# Tuning an antibody against a VRR-NUC domain protein

The starting design is an antibody Fv, a pair of heavy and light variable domains, set against a VRR-NUC domain-containing protein from Bacillota.

Target sequence: MLEKDIEARLVRKVRELGGKAYKFESPGTLGVPDRLVCMPEGTAVFVELKAPGKTPRPNQLHRHQELRALGFPVFGCVDSLEAVDAFIGWLDLFCQINSAILSATLELYQDYQEMLDNAV

Starting design: VH: EVQLVESGAEVKKPGSSVKVSCMASGGTFGDYAFSWVRQAPGQGLEWMGGIITDTGITNYAQKFQGRVTITADASTSTVYMELSSLRSEDTAVYYCARYNYPDSVDDDFELTVVWGQGTTVTVSS VL: QSALTQPASLSGSPGQSITISCSGSSSDVRDFIDISWYQQHPGKAPKLIIYDDSKRPSGVSDRLSGSKSGTTASLTISGLQAEDEADYYCSSGPPGRGQVFGGGTKLTVL

Predicted structure:
């Protein structure tokens, strides 16, 4: 099984959920993850794909740590079809949580707007 | 060549349930996105919900949340839609559709879709 | 979550070009992704004619084209023919996870 086979499944499964798994490149910066997964709920997740049994290189691990420190989820070693399916299950749940937070935030903002409009 | 064969027409009383089947024949059941779409007489298309058969991920339109259940049985290559607490406004043709997203690492892919023939459900007469 | 608005009906003459619009209800583009178009002749199941905003499945005439800008999508049919007389629906979102249809446009070819 090749890394491309695992990558192709990731891309397909993200499309099935309505997202985009963009190839991620950063010219001048080594070790960035392979894919940036963007979901309609405003979720962005980095994914590093590997052939089975392979692990991230040291510069990749460093970049994964930097991205996590900035607050982004990073799946740093997706190396099997089972790992893709586990990621997709996590992604679906995470998107549901983000959607609920956004709805609550917008409701709070609307309540604040109404309070301002009703103030004399 | 894959065909989707839906179960036969149903006449139901208000308050009952209906379970429509959608059997994939001539191909594999596989890892596909299935959707259920209904159309009341003289009305437009209305998405009810869907299932991704490999992961079992299901989602339902908010309008049907709590009344609709979509399931899949890989051993019989069949997807089901069950709608409970039927009302006269649930009278419609119910379609299933299978969406095949191919494995591809780029945007140069071809989505293929197969539709069932539709199942007429009539509530109360 | 947002409704998709289509004109209820349009008409055109054979050989004409016509454009069917599909608009999201607000400026929130998050509910206006993966625009698809479906053609439905009377008594038939819908047929996918455009997906992923502008892609055409095999076997769909190149007279049909889709485009999207902001929260408005367009289906353009050039060189109208009698066979184009049908109902047309736009949709957004993935059909397995969360799809919304527009209200439909009845296209008449006079």
């Amino acid at each position: 099984m090749l890394e491309k086979d695992i990558e192709a499944r990731l891309v397909r499964k993200v499309r099935e959920l309505g997202g985009k798994a963009y190839k991620f490149e950063s010219p001048g910066t080594l070790g960035v993850p392979d894919r940036l997964v963007c979901m309609p709920e405003g979720t962005a997740v980095f994914v590093e794909l590997k052939a089975p049994g392979k692990t991230p290189r040291p510069n990749q691990l460093h970049r994964h740590q930097e991205l996590r420190a900035l607050g982004f989820p990073v799946f740093g070693c997706v190396d099997s079809l089972e790992a893709v399916d586990a990621f997709i299950g996590w992604l679906d749940l995470f998107c549901q949580i983000n959607s609920a937070i956004l709805s609550a935030t917008l409701e709070l903002y609307q309540d604040y707007q109404e309070m301002l409009d009703n103030a004399v | 060549e894959v065909q989707l064969v839906e179960s036969g027409a149903e006449v139901k009383k208000p308050g009952s349930s209906v379970k429509v089947s959608c059997m994939a024949s001539g191909g594999t059941f596989g890892d596909y996105a299935f959707s259920w779409v209904r159309q009341a007489p003289g009305q437009g298309l209305e998405w009810m919900g869907g299932i991704i058969t490999d992961t079992g991920i299901t989602n339902y339109a908010q309008k049907f949340q709590g009344r609709v259940t979509i399931t899949a049985d890989a051993s019989t290559s069949t997807v089901y839609m069950e709608l409970s607490s039927l009302r006269s406004e649930d009278t419609a043709v119910y379609y299933c559709a299978r969406y095949n997203y191919p494995d591809s690492v780029d945007d140069d892919f071809e989505l293929t879709v197969v539709w069932g023939q539709g199942t007429t459900v009539t509530v109360s007469s | 979550q947002s409704a998709l608005t289509q004109p209820a009906s349009l008409s055109g003459s054979p050989g004409q070009s016509i454009t069917i619009s599909c608009s999201g209800s607000s400026s929130d583009v998050r509910d206006f992704i993966d625009i698809s178009w479906y053609q439905q002749h009377p008594g038939k199941a819908p047929k996918l004619i455009i997906y992923d905003d502008s892609k055409r499945p095999s076997g769909v005439s190149d007279r049909l084209s889709g485009s999207k800008s902001g929260t408005t999508a367009s289906l353009t049919i050039s060189g109208l023919q009698a066979e184009d007389e049908a109902d047309y629906y736009c949709s957004s979102g993935p059909p397995g996870r969360g799809q919304v249809f527009g209200g439909g446009t009845k296209l008449t070819v006079l």

Every structure and binding call here is computed, not measured. Residues are numbered sequentially along each chain.

The heavy chain lies across a target helix rich in positive charge. Heavy Asp31, Asp54, Asp103 and Asp107 form salt bridges along target Arg9, Arg12, Lys13 and Arg15, while heavy Tyr101 rests on the same helix. Heavy Ile57 reaches a second target helix at Asp92. Light Pro94 and Arg97 meet the end of the first helix around target Leu17, and light Asp34 and Asp52 pair with target Lys20.

Each candidate is compared with the working design, the best so far, which is initially this Fv.

## 1. Heavy I52L

Heavy Ile52, in CDR-H2, leans against target Glu16. The predicted interface after I52L is plausibly as stable as before, so the swap is not kept.

Leucine makes the same contact. Nearby, target Arg9 trades heavy Asp54 for heavy Asp31 and Asp103 as partners. The two isomers seem to fill this spot equally well.

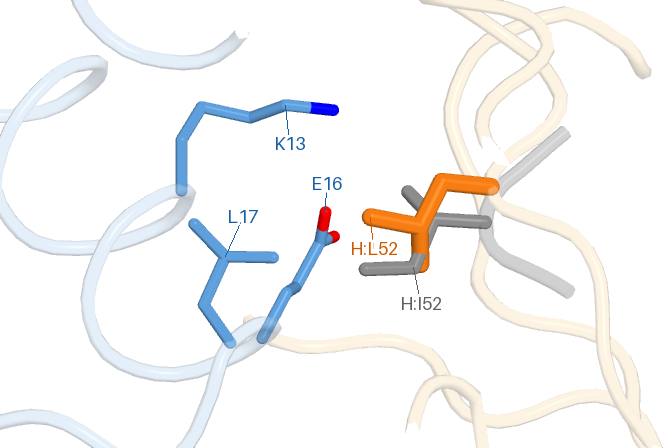
Heavy I52L near target Lys13, Glu16 and Leu17, with the old side chain gray, the new one orange and target residues blue. The close-ups each come from a single predicted structure, whose polar contacts are dashed; only those that persist from model to model count as bonds in the text.

## 2. Heavy T55D

Heavy Thr55, also in CDR-H2, only grazes target Lys13. With T55D present, the binder's grip is predicted to hold steady, and threonine stays.

Aspartate forms a salt bridge with target Lys13 but also sits close to target Asp85. Attraction and repulsion may cancel.

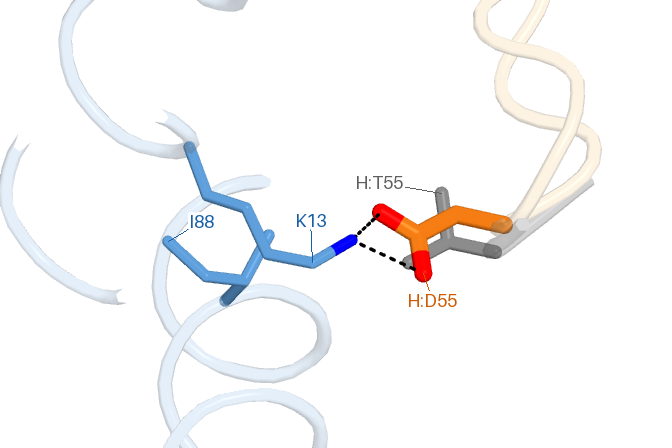
Heavy T55D with target Lys13 and Ile88.

## 3. Heavy F109E

Heavy Phe109, in CDR-H3, rests against target Arg15. Relative to the working design, F109E is likely neutral for predicted binding and is set aside.

Glutamate finds no lasting partner, despite the arginine nearby, while heavy Asp106 gains a salt bridge to target Lys23. The ring's contact appears dispensable, or that new pairing makes up for it.

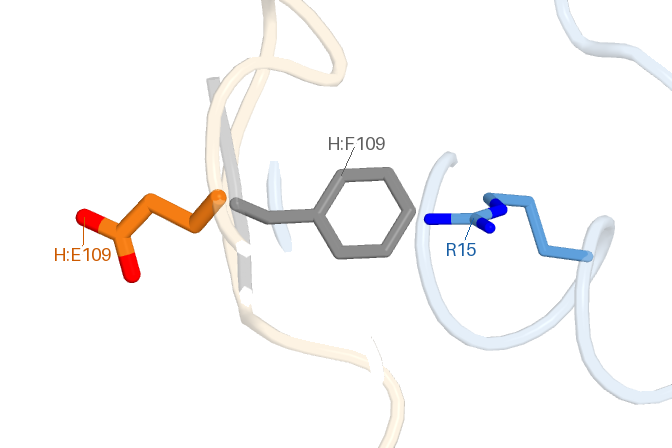
Heavy F109E with target Arg15.

## 4. Light R97F

Light Arg97, in CDR-L3, lies against target Leu17, hydrogen-bonds to its backbone and forms salt bridges with target Glu41 and Asp92. The call for R97F is that predicted binding is sharply down. Arginine stays.

The candidate has no reliable docked arrangement, so its contacts cannot be read. Phenylalanine offers neither a positive charge nor a side-chain hydrogen-bond donor, which probably leaves this acidic site without an anchor.

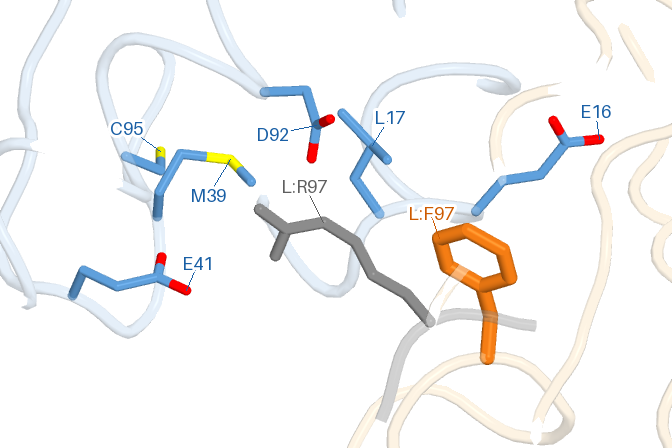
Light R97F, laid onto the earlier design's pose, with target Leu17, Glu41, Asp92 and their neighbors.

## 5. Heavy D31S + heavy T55M + light R30S

Heavy Asp31, in CDR-H1, pairs with target Arg12 and Lys13, close to the like-charged target Glu16. Heavy Thr55 grazes target Lys13, and light Arg30, in CDR-L1, brushes target Pro40 and Leu106. After these swaps, the modelled interface is plausibly as stable as before. None is kept.

Heavy Ser31 retains a backbone hydrogen bond to target Arg12 and hydrogen-bonds to target Lys13, but the salt bridges go. Heavy Met55 settles against target Asp85 and Ile88, and light Ser30 makes no steady contact. Gains may be masking losses, which a combined candidate cannot separate.

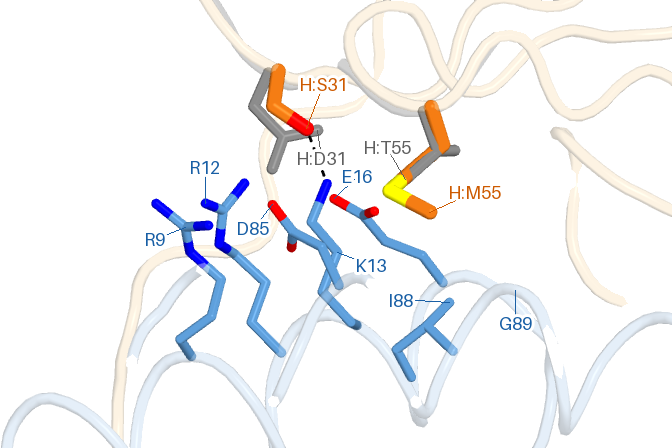
Heavy D31S + T55M with target Arg12, Lys13, Asp85, Ile88 and their neighbors.

## 6. Heavy V105T

Heavy Val105, in CDR-H3, touches target Glu7 and Ala8 and makes a backbone hydrogen bond with target Arg35. With V105T in place, the grip is expected to stay about the same, and valine remains.

Threonine reproduces these contacts, although heavy Asp107 loses its salt bridge to target Arg15. Both side chains are small and β-branched, so shape may matter more here than polarity.

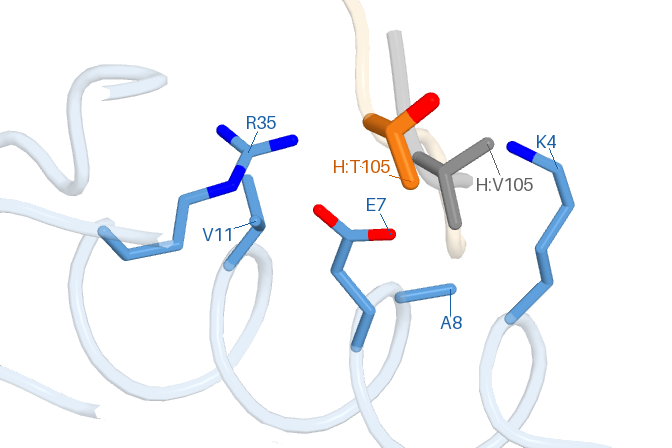
Heavy V105T with target Glu7, Ala8, Arg35 and their neighbors.

## 7. Heavy I57A

Heavy Ile57, in CDR-H2, sits against target Asp92. I57A is predicted to be neutral for binding and is not carried forward.

Alanine makes no steady contact. Heavy Ile52 also leaves target Glu16, and light Arg97 loses target Glu41. The contacts do not explain why these losses cost so little.

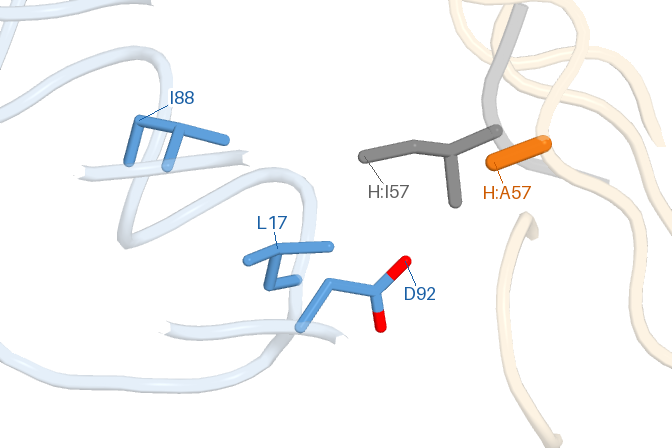
Heavy I57A with target Leu17, Ile88 and Asp92.

## 8. Heavy T55I

This swap returns to heavy Thr55 and its glancing contact with target Lys13. Here the call is that predicted binding is up, and T55I joins the working design.

Isoleucine nestles against target Lys13, Asp85 and Ile88, spanning both helices. Elsewhere, heavy Asp31 gains a salt bridge to target Arg9, and heavy Asp107 loses its own to target Arg15. The likely benefit is nonpolar contact without a charge conflict. Methionine reached part of this patch with no net gain, but it came with other swaps.

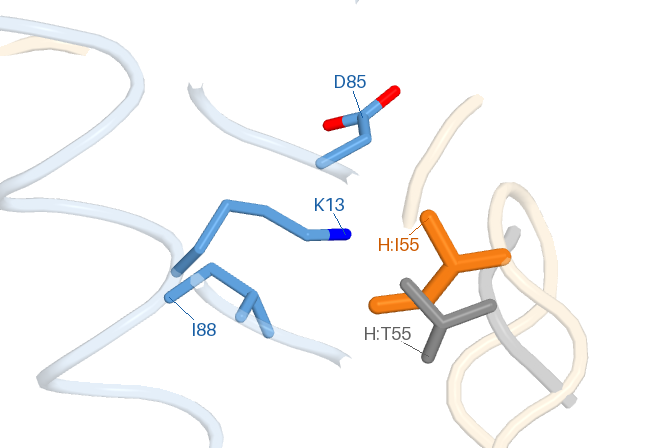
Heavy T55I with target Lys13, Asp85 and Ile88.

## 9. Light R30S

In the updated working design, light Arg30 hydrogen-bonds to target Ser103 and lies against both it and target Leu106. The computed interface after R30S is plausibly less stable, so arginine stays.

Serine has no steady contact, probably because it is too short, and light Asp52 loses its salt bridge to target Lys20. The same swap was part of the neutral fifth candidate, but there it had companions and removed an arginine that was scarcely engaged. A swap's cost can depend on its background.

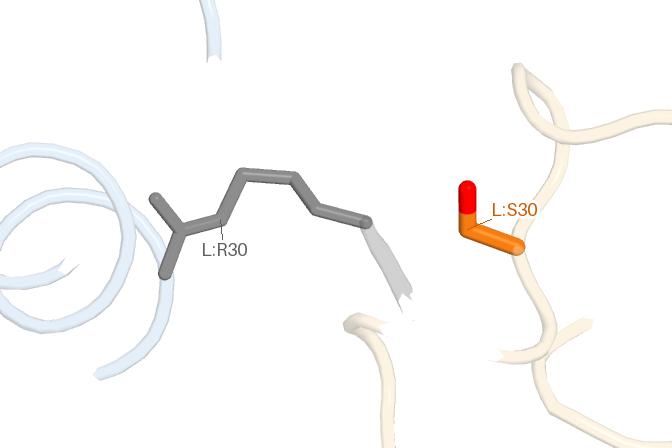
Light R30S, with the old binder laid onto the new pose and no target residue close enough to draw.

## 10. Heavy D54K

Heavy Asp54, in CDR-H2, forms a salt bridge with target Arg9 while sitting near target Asp85. Provided D54K is present, the binder's hold is predicted to tighten. The working design takes it on.

Lysine reverses the arrangement, pairing with target Asp85 and sitting near the like-charged target Arg9. The trade may pay because heavy Asp31 can already serve that arginine, and a long, flexible lysine can steer its charge toward the aspartate.

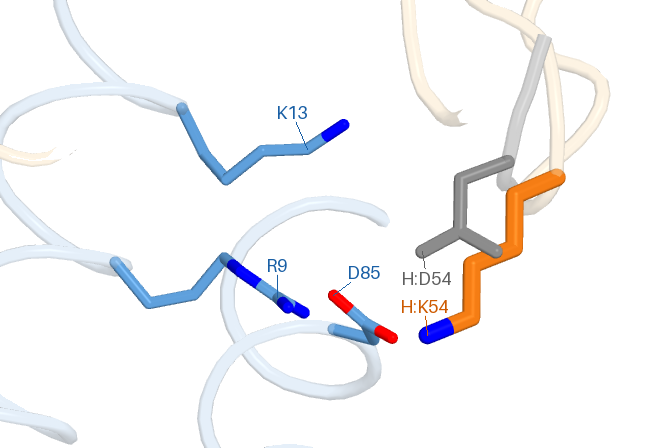
Heavy D54K with target Arg9, Lys13 and Asp85.

## 11. Heavy N59R + heavy S104N + light D52S

Heavy Asn59, in CDR-H2, skims target Asp92 and Gln96, and heavy Ser104, in CDR-H3, skims target Ala8 and Val11. Light Asp52, in CDR-L2, currently has no steady contact. Together, the swaps are predicted to be strongly detrimental to binding, and all are dropped.

No trustworthy pose emerges. Larger side chains might crowd the interface, or the lost negative charge might matter, but no single swap can be blamed.

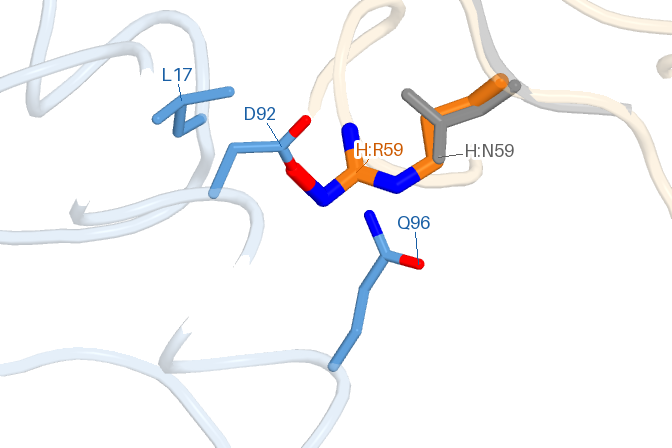
Heavy N59R with target Leu17, Asp92 and Gln96.

## 12. Heavy I55E

Heavy Ile55 now rests on target Asp85 and Ile88. The call for I55E is that predicted binding is down, so isoleucine stays.

Glutamate still touches target Ile88 and gains a salt bridge to target Lys13, but brings negative charge next to target Asp85. Salt bridges from light Asp34 to target Lys20 and light Arg97 to target Glu41 also disappear. As with aspartate earlier, an acid here seems to buy attraction at the price of repulsion, which isoleucine avoids.

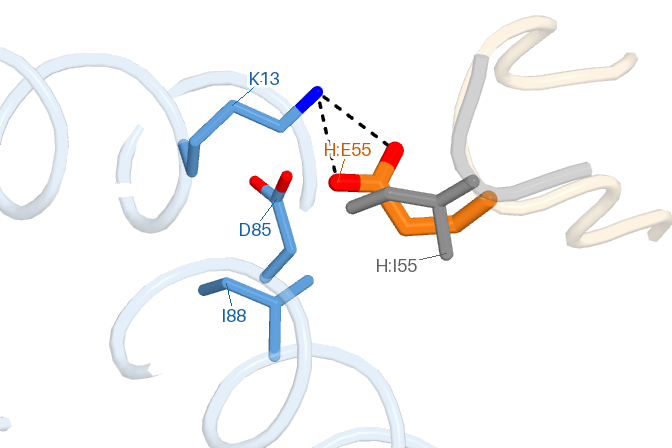
Heavy I55E with target Lys13, Asp85 and Ile88.

## 13. Light P94A + light P95T + light G96I

In CDR-L3, light Pro94 lies against target Leu17 and Gly18, while light Pro95 and Gly96 have no steady partners. After these swaps, the predicted interface is plausibly as stable as before, and the original loop stays.

Light Ala94 and Ile96 only brush the area around target Glu16 and Leu17, and light Thr95 stays unengaged. This stretch appears tolerant, perhaps because neighboring light Arg97 keeps the loop anchored.

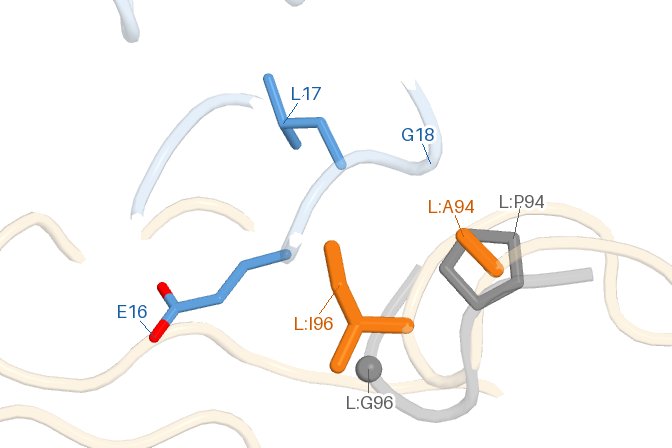
Light P94A + G96I with target Glu16, Leu17 and Gly18.

## 14. Heavy Y32R + heavy S104T + heavy D106E

Heavy Tyr32, in CDR-H1, grazes target Glu16. In CDR-H3, heavy Ser104 skims target Ala8 and Val11, and heavy Asp106 currently lacks a steady contact. With all three swaps present, the hold is expected to tighten, and they enter the working design.

Heavy Thr104 and Glu106 each make a backbone hydrogen bond with target Arg15, and heavy Asp103 now lies against target Arg9. Heavy Arg32 sits near the like-charged target Arg12, and heavy Ile52 loses its contacts. A better-seated CDR-H3 could explain the gain, but the credit belongs to the group.

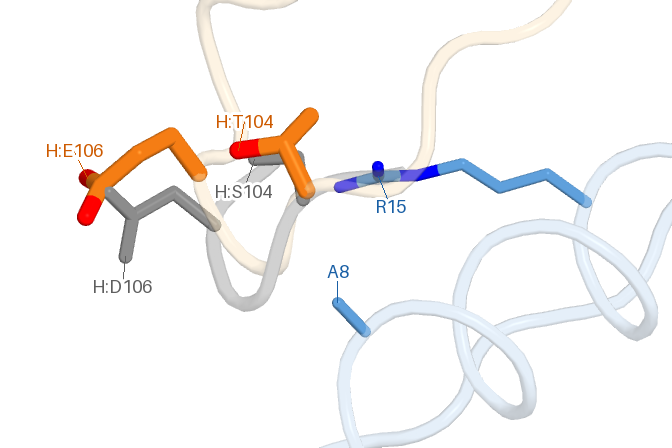
Heavy S104T + D106E with target Ala8 and Arg15.

## 15. Light D34H

Light Asp34, in CDR-L1, now makes only slight contact with target Lys20. Relative to the working design, D34H is likely very detrimental to predicted binding, and it is discarded.

Histidine finds no steady partner, and the pose shifts. Heavy Ile55 leaves target Ile88, while heavy Thr104 and Asp107 lose their bonds to target Arg15. The aspartate's charge or small size may help position the Fv, though its faint contact alone does not explain so large an effect.

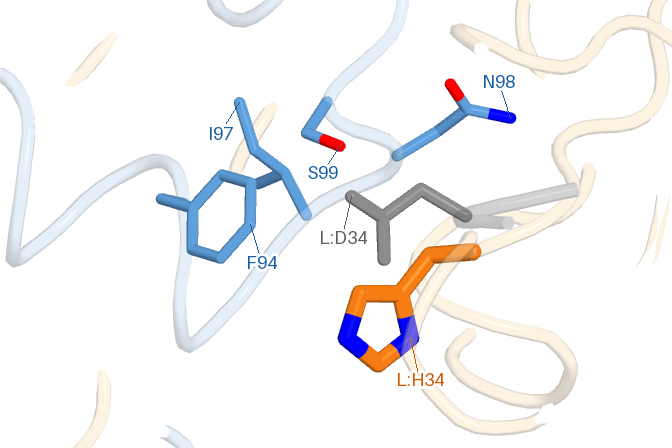
Light D34H, with the old binder laid onto the new pose, near target Phe94, Ile97, Asn98 and Ser99.

## The resulting design

The best design overall is the fourteenth candidate, carrying heavy Y32R + D54K + T55I + S104T + D106E with an unchanged light chain. It is predicted to bind far better than the start, with a confidently modelled interface.

Final design: VH: EVQLVESGAEVKKPGSSVKVSCMASGGTFGDRAFSWVRQAPGQGLEWMGGIITKIGITNYAQKFQGRVTITADASTSTVYMELSSLRSEDTAVYYCARYNYPDTVEDDFELTVVWGQGTTVTVSS VL: QSALTQPASLSGSPGQSITISCSGSSSDVRDFIDISWYQQHPGKAPKLIIYDDSKRPSGVSDRLSGSKSGTTASLTISGLQAEDEADYYCSSGPPGRGQVFGGGTKLTVL

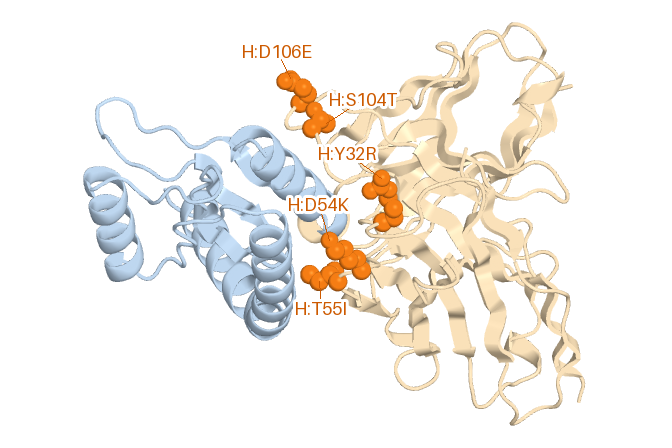
The whole final complex, with the target pale blue, the binder pale orange and side chains that differ from the start as orange spheres.

## What this target wants

The predictions favor acidic residues facing the target's basic helix. Heavy Asp31 and Asp103 serve target Arg9 and Arg12, while heavy Asp107 and backbone hydrogen bonds from heavy Thr104 and Glu106 engage target Arg15. Heavy Tyr101 lies along this helix too.

Toward the second helix, the preference changes. The models favor lysine at heavy 54 for target Asp85, nonpolar isoleucine at heavy 55 against target Ile88, and arginine at light 97 for target Glu41, Asp92 and the Leu17 backbone. They also favor keeping the long arginine at light 30 and the small acid at light 34.

Heavy 52, 57, 105 and 109 and light 94 to 96 tolerate the swaps tried, without predicted gain. The predictions argue against acids beside target Asp85, phenylalanine at light 97, histidine at light 34, and the combination heavy N59R + heavy S104N + light D52S.